Substitutions in a nanobody designed against a Megasphaera transposase

Target, a Megasphaera transposase: MCNLGEGIYERAMEKGMEKGIEKGIEKGVEQEKRNSERKEREAALEMLKDGLSFEQIARYMKLSVEAVADIARKNKLI

Starting nanobody, numbered sequentially along its chain: QVQLQESGGGLVQAGSSLRLACAATGSTSSIFSMGWYRQAPGKQRGMVAIILSSGSIEYADSVKGRFTISRDNAKNTVYLQMNSLKPEDTATYYCHAKERYTRGGGYDFDDYWGQGTQVTVSS

Here is the predicted structure of the unmutated complex.
């Protein structure tokens, strides 16, 4: 039995698993970023519908006033 | 129901000013926003200025610094002060109102439009 061949195979498997873990982490971070952005927009939209001002929402959500206005525009509130 | 009546349009020379008014009547207690859209021949209707019941205001980029929207809550009337008018501002100006009402734990909205007032700016 050639131990050199097994060592190369095991290192190739470890590298493949490391790349798979790195890809999984990258996808998980990107998904969480998209989820957070969606929740943020949904919350801002509900505040807009409740009648809060752009400035109040911008302060509470730590968004720019322009971002809040854009949310209102994209949801046809303005 | 909300009814909207525009006034103040006309024919003016470039560089002049006009003031539009839009009075809302009827069931006005639930008005969420009021403002102005405009449409020139061959163009789509576009937002000019909107004021929300919260007092928040939005302008189209093309009118910022020249147009000012304001509101008289006692009269349920919004005004559009249009300064430094350009031929490109020539359009039919429509008053718009959005009414908010509660339904099943959330909000619904209805849109109302005026008949329009013509603004013509000659060079």
């Amino acid at each position: 039995m050639c131990n050199l061949g097994e060592g190369i195979y095991e290192r190739a498997m470890e590298k493949g698993m490391e790349k798979g873990i790195e890809k999984g982490i990258e996808k998980g971070v990107e998904q969480e970023k998209r989820n957070s952005e969606r929740k943020e927009r949904e919350a801002a939209l509900e505040m807009l519908k409740d009648g809060l001002s752009f400035e109040q929402i911008a302060r509470y959500m730590k968004l720019s006033v322009e971002a809040v206005a854009d949310i209102a525009r994209k949801n046809k509130l303005i | 129901q909300v009814q909207l009546q525009e006034s103040g349009g006309g024919l003016v020379q470039a560089g002049s000013s006009l003031r539009l008014a839009c009075a809302a009547t009827g069931s006005t207690s639930s008005i969420f926003s009021m403002g102005w859209y405009r449409q020139a021949p061959g163009k789509q209707r576009g937002m000019v200025a909107i004021i929300l019941s919260s007092g928040s205001i939005e302008y189209a980029d093309s009118v910022k610094g020249r147009f000012t929207i304001s509101r008289d809550n006692a009269k349920n009337t919004v005004y559009l002060q249009m300064n430094s008018l350009k031929p490109e501002d020539t359009a039919t100006y429509y008053c718009h109102a959005k009414e908010r009402y509660t339904r099943g734990g959330g909000y619904d909205f209805d849109d109302y439009w005026g008949q329009g007032t013509q603004v013509t700016v000659s060079s």

Every structure and binding verdict here comes from computation, and none from experiment.

Problem 1. Ser30Asn changes a CDR1 residue with no stable target contact, and Ser54Asn a CDR2 residue resting against target Ser53. Should we worry that they might wreck binding?

Solution. Yes, binding is predicted to worsen, so the starting design remains the reference, the best design so far. Asn30 stays unengaged. Asn54 hydrogen-bonds to the backbone of target Gly51 and Leu52, but the binder's own Leu52 loses target Ile78, which may outweigh that gain.

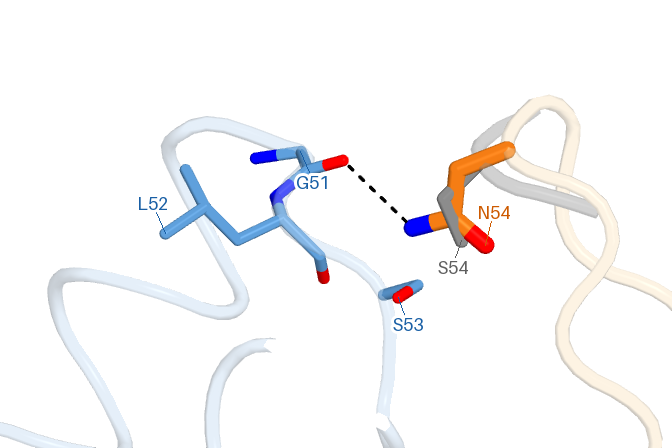
Ser54Asn near target Gly51, Leu52 and Ser53, with the old side chain gray, the new one orange and target residues blue. Here and below, any dashes link polar atoms that lie close in one sampled model; the text follows the consensus of the predictions, so the two can differ.

Problem 2. In CDR1, Phe32 lies against target Leu48, Lys49 and Leu77, while Ser33 grazes Leu77. Should Phe32Tyr with Ser33Ala be considered a downgrade from the reference?

Solution. Yes, a large predicted downgrade, and the pair is dropped. The variant cannot be placed reliably on the target, so no contacts explain the result or single out either substitution.

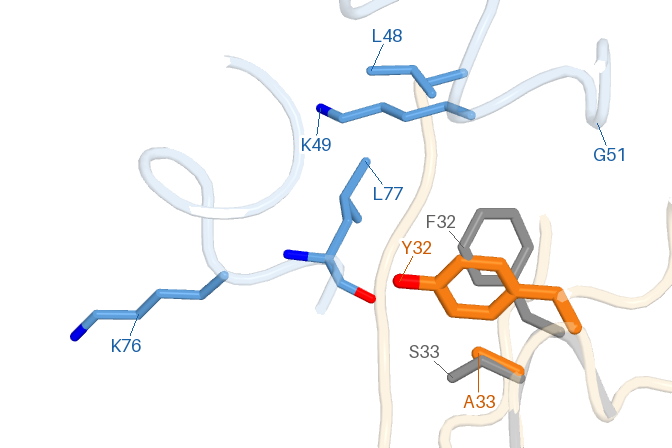
Phe32Tyr and Ser33Ala overlaid on the earlier pose, near target Leu48, Lys49 and Leu77.

Problem 3. Leu52 in CDR2 touches target Phe54 and Ile78, and Phe109 in CDR3 touches target Lys49 and Leu77. Will Leu52Tyr with Phe109Tyr let the binder engage more strongly?

Solution. No, it is predicted to engage far less strongly, and the reference stands. No dependable pose emerges. Extra bulk or a buried hydroxyl may suit these largely nonpolar contacts poorly.

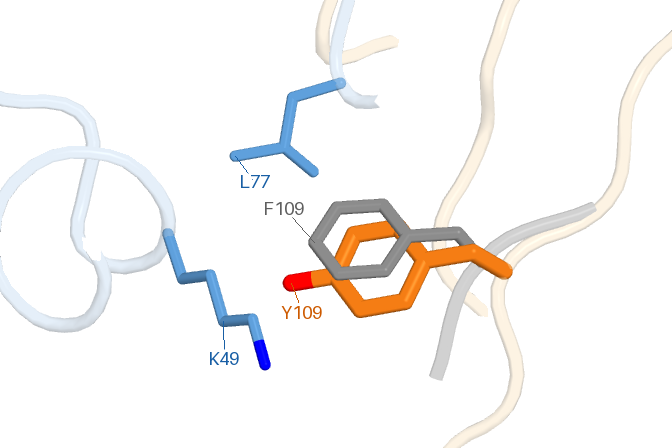
Phe109Tyr overlaid on the earlier pose, near target Lys49 and Leu77.

Problem 4. Leu52Lys and Phe109Trp replace the same binder residues, which meet target Phe54 and Ile78, and Lys49 and Leu77, respectively. Are they likely to make the binder stickier?

Solution. No, it is predicted to be much less sticky, and neither is kept. Its placement is again uncertain. A charge beside hydrophobic residues could be costly, as could an oversized ring.

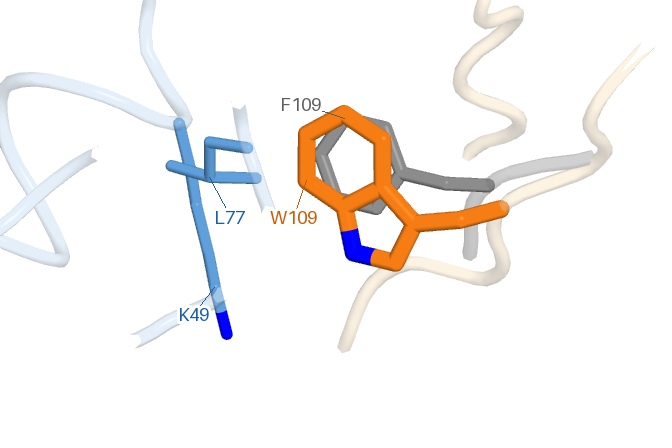
Phe109Trp overlaid on the earlier pose, near target Lys49 and Leu77.

Problem 5. Binder Phe32 contacts target Leu48, Lys49 and Leu77, and Ile50 in CDR2 contacts target Ile78. True or false: Phe32Tyr with Ile50Val makes a weaker binder.

Solution. False, it is predicted to be stronger and becomes the reference. Tyr32 keeps the ring's contacts and adds a hydrogen bond to the backbone of target Leu48, while the smaller Val50 still reaches Ile78. The new bond is a plausible reason, though valine may also fit better.

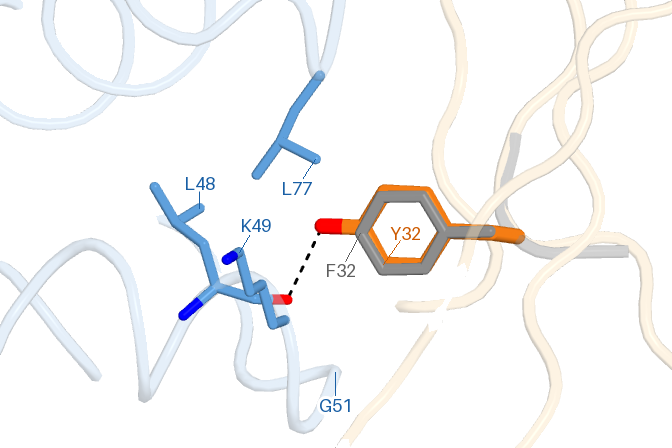
Phe32Tyr near target Leu48, Lys49, Gly51 and Leu77.

Problem 6. Ser56 in CDR2 touches target Phe54 and hydrogen-bonds to its backbone. Lys98 in CDR3 bonds to the backbone of target Lys76 and lies against Leu77. Could Ser56Thr with Lys98Ser weaken the interaction?

Solution. Yes, it is expected to weaken greatly, so the reference holds. There is no trustworthy pose to inspect. Serine is probably too short to replace lysine, and threonine's methyl group might crowd target Phe54.

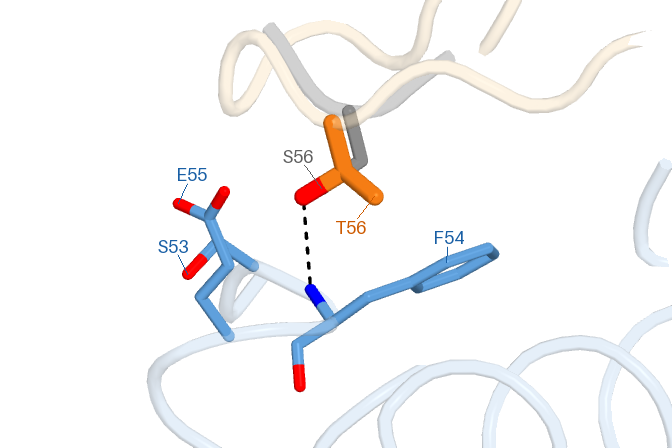
Ser56Thr near target Ser53, Phe54 and Glu55.

Problem 7. Binder Ser33 only brushes target Leu77, and Glu99 in CDR3 has no lasting target contact. Should we worry that Ser33Ala with Glu99Thr might ruin binding?

Solution. No, the pair is predicted to enhance it, and both join the reference. Ala33 still brushes Leu77 and Thr99 remains unengaged, so contacts do not explain the gain. Tyr32 and Ala33, unfavorable together in round 2, now coexist, suggesting that their effect depends on the surrounding sequence.

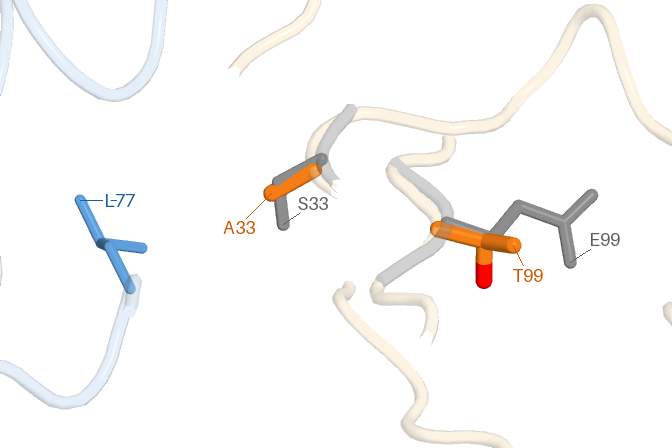
Ser33Ala and Glu99Thr, shown with target Leu77.

Problem 8. Binder Tyr32 bonds to the backbone of target Leu48 and touches Leu48 and Leu77, while binder Ser54 meets target Ser53. Should Tyr32Phe with Ser54Gly count as a downgrade?

Solution. Yes, the prediction is a steep downgrade, and both are discarded. Phe32 touches target Lys49 and Leu77 without the hydrogen bond, and Gly54 only skims target Gly51 and Ser53. Both losses may matter, and glycine may also loosen the loop.

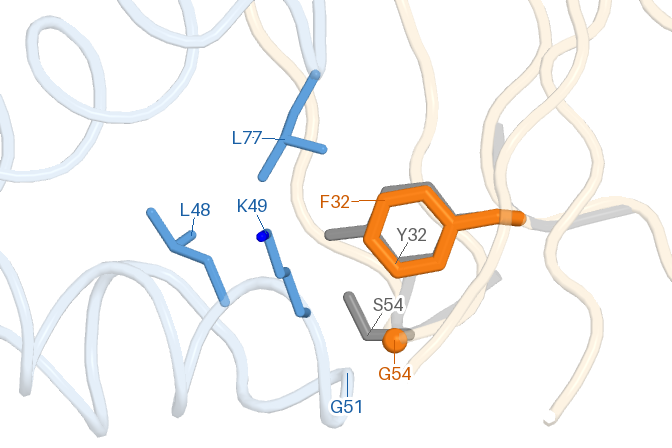
Tyr32Phe and Ser54Gly, with the old binder overlaid on the new pose and target Leu48, Lys49, Gly51 and Leu77 drawn.

Problem 9. Binder Tyr32 bonds to target Leu48, and binder Val50 rests on target Ile78. Will restoring the starting residues, through Tyr32Phe and Val50Ile, let the binder engage more strongly?

Solution. No, less strongly in the model, so the reference is unchanged. Phe32 touches target Leu48, Lys49 and Leu77, and Ile50 touches Ile78, but the hydrogen bond is gone. This mirrors round 5, again without separating the two positions.

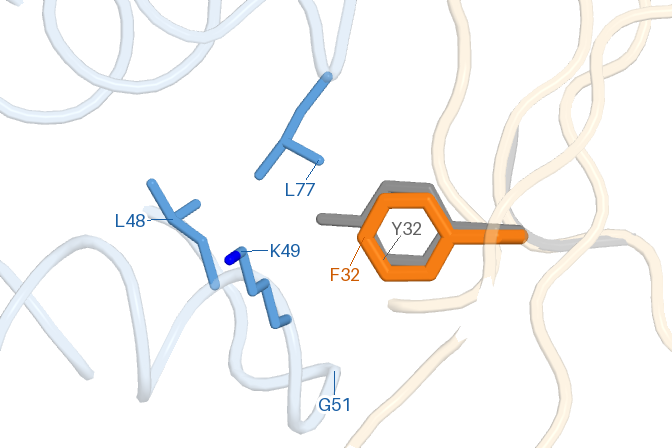
Tyr32Phe near target Leu48, Lys49, Gly51 and Leu77.

Problem 10. In CDR3, Tyr107 lies against target Lys49 and Asp50 and hydrogen-bonds to Asp50, while Phe109 covers target Lys49 and Leu77. Is Tyr107Trp with Phe109Ser likely to make the binder stickier?

Solution. No, it is expected to be far less sticky and is set aside. No reliable binding arrangement is found. Tryptophan lacks tyrosine's hydroxyl and serine lacks phenylalanine's broad nonpolar face, so either could be responsible.

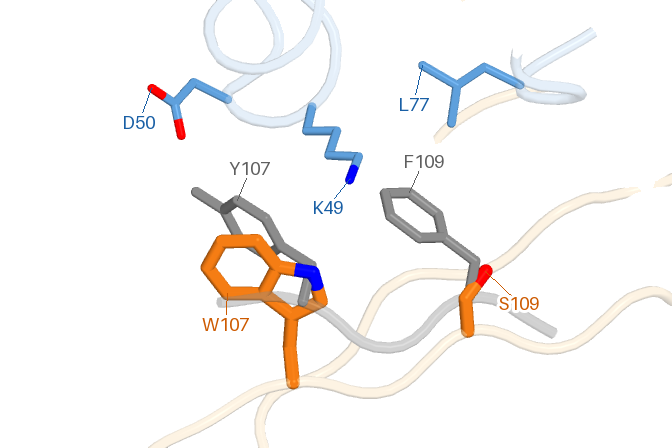
Tyr107Trp and Phe109Ser overlaid on the earlier pose, near target Lys49, Asp50 and Leu77.

Problem 11. Binder Leu52 sits against target Phe54 and Ile78, and binder Phe109 against target Lys49 and Leu77. True or false: Leu52Phe with Phe109Tyr makes a weaker binder.

Solution. True, it is computed to be much weaker, and the reference stays. The pose is unresolved even though binder position 52 remains hydrophobic. Shape may matter there, or Tyr109, shared with round 3, may be the trouble.

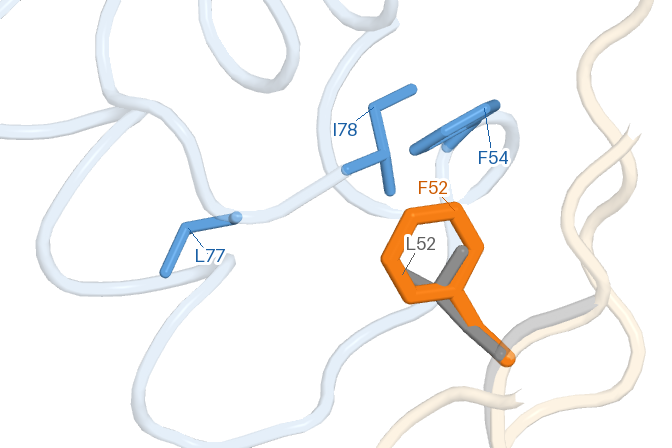
Leu52Phe overlaid on the earlier pose, near target Phe54, Leu77 and Ile78.

Problem 12. Binder Tyr32 bonds to target Leu48, whereas Tyr101 in CDR3 has no consistent target partner. Could Tyr32Phe with Tyr101Arg weaken the interaction?

Solution. Unlikely; predicted binding stays similar, and the reference is retained. Phe32 touches target Leu48, Lys49 and Leu77 without the bond, and Arg101 finds no partner. Either the hydroxyl is worth little here or arginine compensates in a way the contacts do not show.

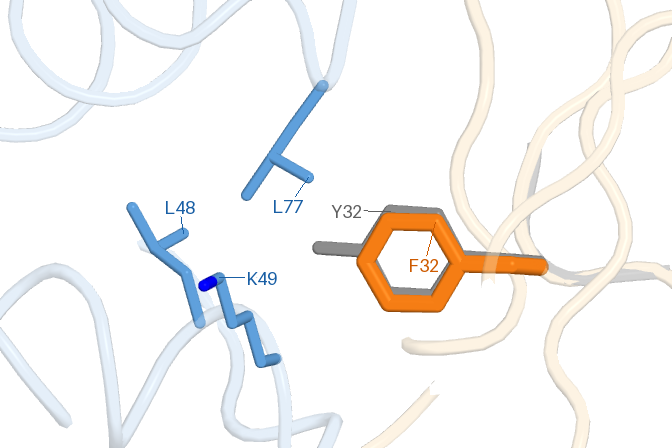
Tyr32Phe near target Leu48, Lys49 and Leu77.

Problem 13. Arg100 in CDR3 hydrogen-bonds to the backbone of target Lys49 and Asp50. Binder Tyr107 touches both and bonds to Asp50. Should we worry that Arg100His with Tyr107Trp might wreck binding?

Solution. Yes, binding is predicted to worsen sharply, and neither is kept. The model gives no convincing placement. Histidine probably lacks arginine's reach, although Trp107, also present in round 10, could account for the loss.

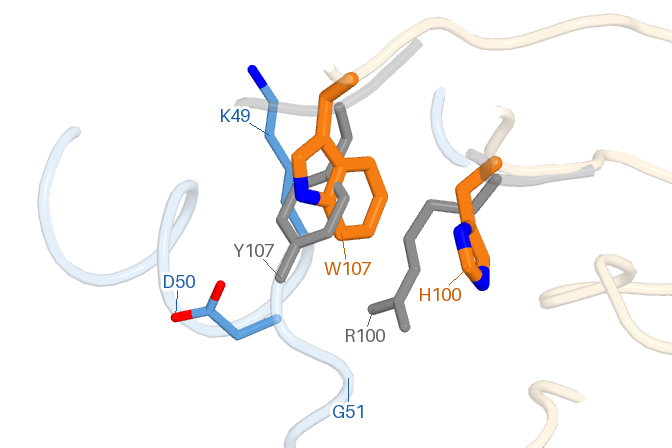
Arg100His and Tyr107Trp overlaid on the earlier pose, near target Lys49, Asp50 and Gly51.

Problem 14. In CDR2, Ser54 touches target Ser53, while Glu58 forms a salt bridge with target Arg73 and touches Ile78. Should Ser54Asn with Glu58Ala be considered a downgrade?

Solution. No, it is a predicted upgrade and becomes the reference. Asn54 keeps the Ser53 contact and bonds to the backbone of target Gly51 and Leu52. Ala58 gives up the salt bridge and only grazes the target. Binder Leu52 loses target Ile78, as in round 1, but now framework residues Tyr37 and Met47 settle against it. The small alanine may allow that closer approach.

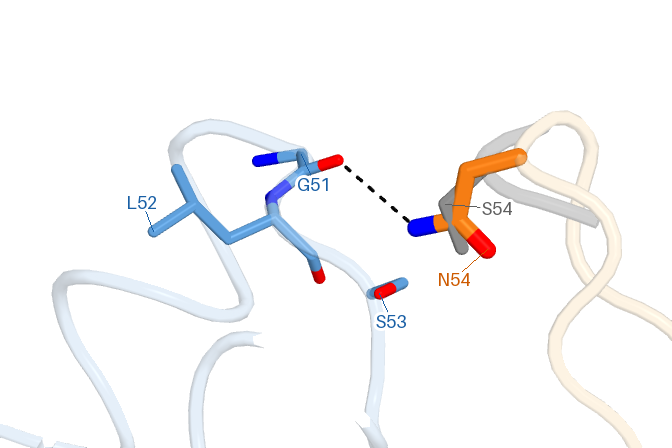
Ser54Asn near target Gly51, Leu52 and Ser53.

Problem 15. Binder Tyr32 bonds to target Leu48 and touches Leu77, which binder Ala33 only brushes. Will Tyr32Phe with Ala33Leu let the binder engage more strongly?

Solution. No, it is modelled to engage less strongly, and the pair is dropped. Phe32 loses the bond, and Leu33 merely skims target Leu77 and Ile78. Binder Lys98 also loses its bond to target Lys76, and binder Met47 its contact with target Arg73. The larger leucine may nudge the partners apart.

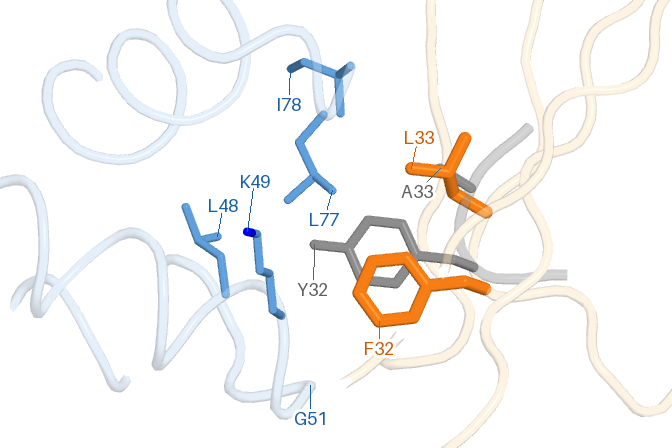
Tyr32Phe and Ala33Leu near target Leu48, Lys49, Leu77 and Ile78.

Problem 16. Binder Leu52 rests on target Phe54, and binder Asn54 bonds to the backbone of target Gly51 and Leu52. Is Leu52Asn with Asn54Gln likely to make the binder stickier?

Solution. No, the prediction is far less sticky, so the reference stands. Asn52 hardly reaches target Phe54, and Gln54 touches target Ser53 without the backbone bonds. Binder Ser56 gains a hydrogen bond to target Glu55, but the framework's Tyr37 and Met47 leave Ile78. Asparagine may be too polar for its site, and glutamine too long for the target's loop.

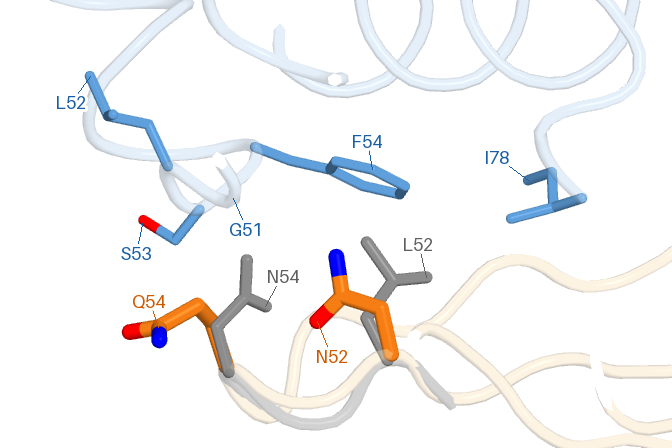
Leu52Asn and Asn54Gln near target Gly51, Leu52, Ser53, Phe54 and Ile78.

Problem 17. Binder Tyr32 bonds to target Leu48 and touches Leu77, while binder Leu52 meets target Phe54. True or false: Tyr32Phe with Leu52Asn makes a weaker binder.

Solution. True, it is predicted to be far weaker, and both are discarded. Phe32 rests only on target Lys49, and Asn52 makes faint contact with target Phe54 and Ile78. Every replacement of binder Leu52 accompanies a large loss, suggesting that leucine matters, though none is tested alone.

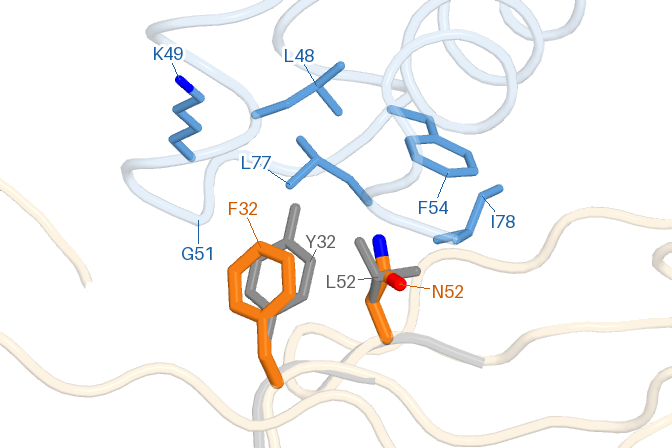
Tyr32Phe and Leu52Asn near target Leu48, Lys49, Phe54, Leu77 and Ile78.

Problem 18. Binder Ala58 grazes target Phe54, Ala69 and Ile78, and Thr102 in CDR3 makes no persistent target contact. Could Ala58Glu with Thr102Val weaken the interaction?

Solution. Yes, it is expected to weaken, and the reference holds. Glu58 regains the salt bridge with target Arg73 and touches Ala69 and Ile78, but binder Met47 loses Ile78. Val102 remains unengaged. An exposed salt bridge may be worth less than the framework packing, though an indirect effect of Val102 is possible.

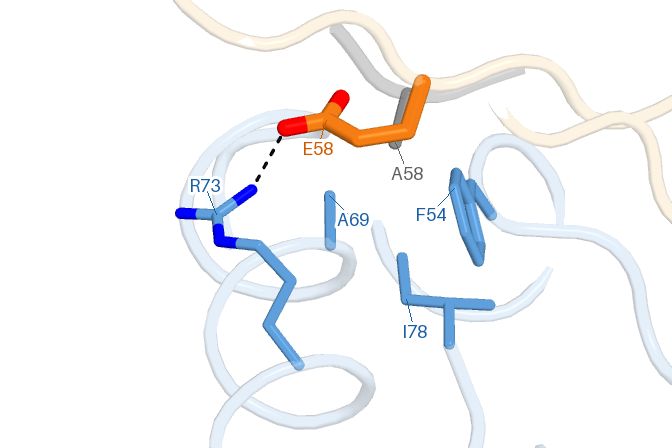
Ala58Glu near target Phe54, Ala69, Arg73 and Ile78.

The best design overall is the reference from round 14: QVQLQESGGGLVQAGSSLRLACAATGSTSSIYAMGWYRQAPGKQRGMVAVILSNGSIAYADSVKGRFTISRDNAKNTVYLQMNSLKPEDTATYYCHAKTRYTRGGGYDFDDYWGQGTQVTVSS

It carries Phe32Tyr, Ser33Ala, Ile50Val, Ser54Asn, Glu58Ala and Glu99Thr. Its predicted binding is far better than that of the starting design, and its interface is modelled with moderate confidence.

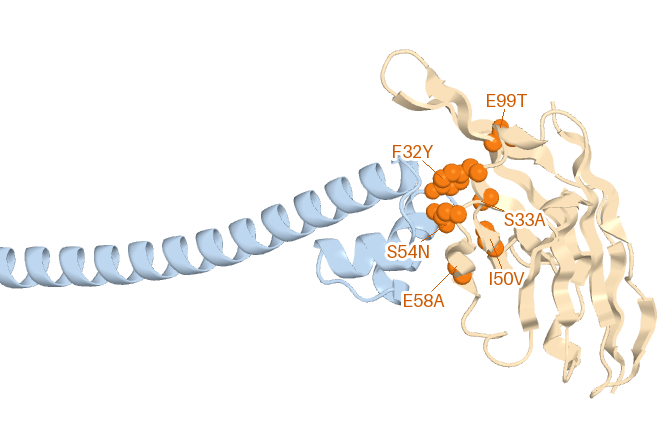
The whole final complex, with the target pale blue, the binder pale orange and side chains that differ from the start as orange spheres.

The predictions favor a binder that covers the target's hydrophobic Phe54, Leu77 and Ile78. On the binder, Leu52 supplies a medium-sized aliphatic side chain for Phe54. The rings of Tyr32 and Phe109 and the long stem of Lys98 cover Leu77. Val50 and the framework's Tyr37 and Met47 gather around Ile78, apparently helped by a small residue at position 58.

Around that patch, the predictions favor hydrogen bonds to the target's backbone: from binder Tyr32 to target Leu48, Asn54 to Gly51 and Leu52, Ser56 to Phe54, Lys98 to Lys76, and Arg100 to Lys49 and Asp50. Binder Tyr107 adds both an aromatic face and a bond to target Asp50. Reach seems important, with short polar side chains at binder positions 54 and 56 and long basic ones at 98 and 100.

Because the substitutions come in pairs, advice on any single position is an inference. With that limit, the predictions argue against polar, charged or aromatic replacements for binder Leu52, against replacing Tyr107 or Phe109, and against shortening Lys98 or Arg100. They also disfavor glycine or glutamine at binder position 54, a bulky residue at 33, and a salt bridge or hydrogen bond gained at the expense of packing around target Ile78.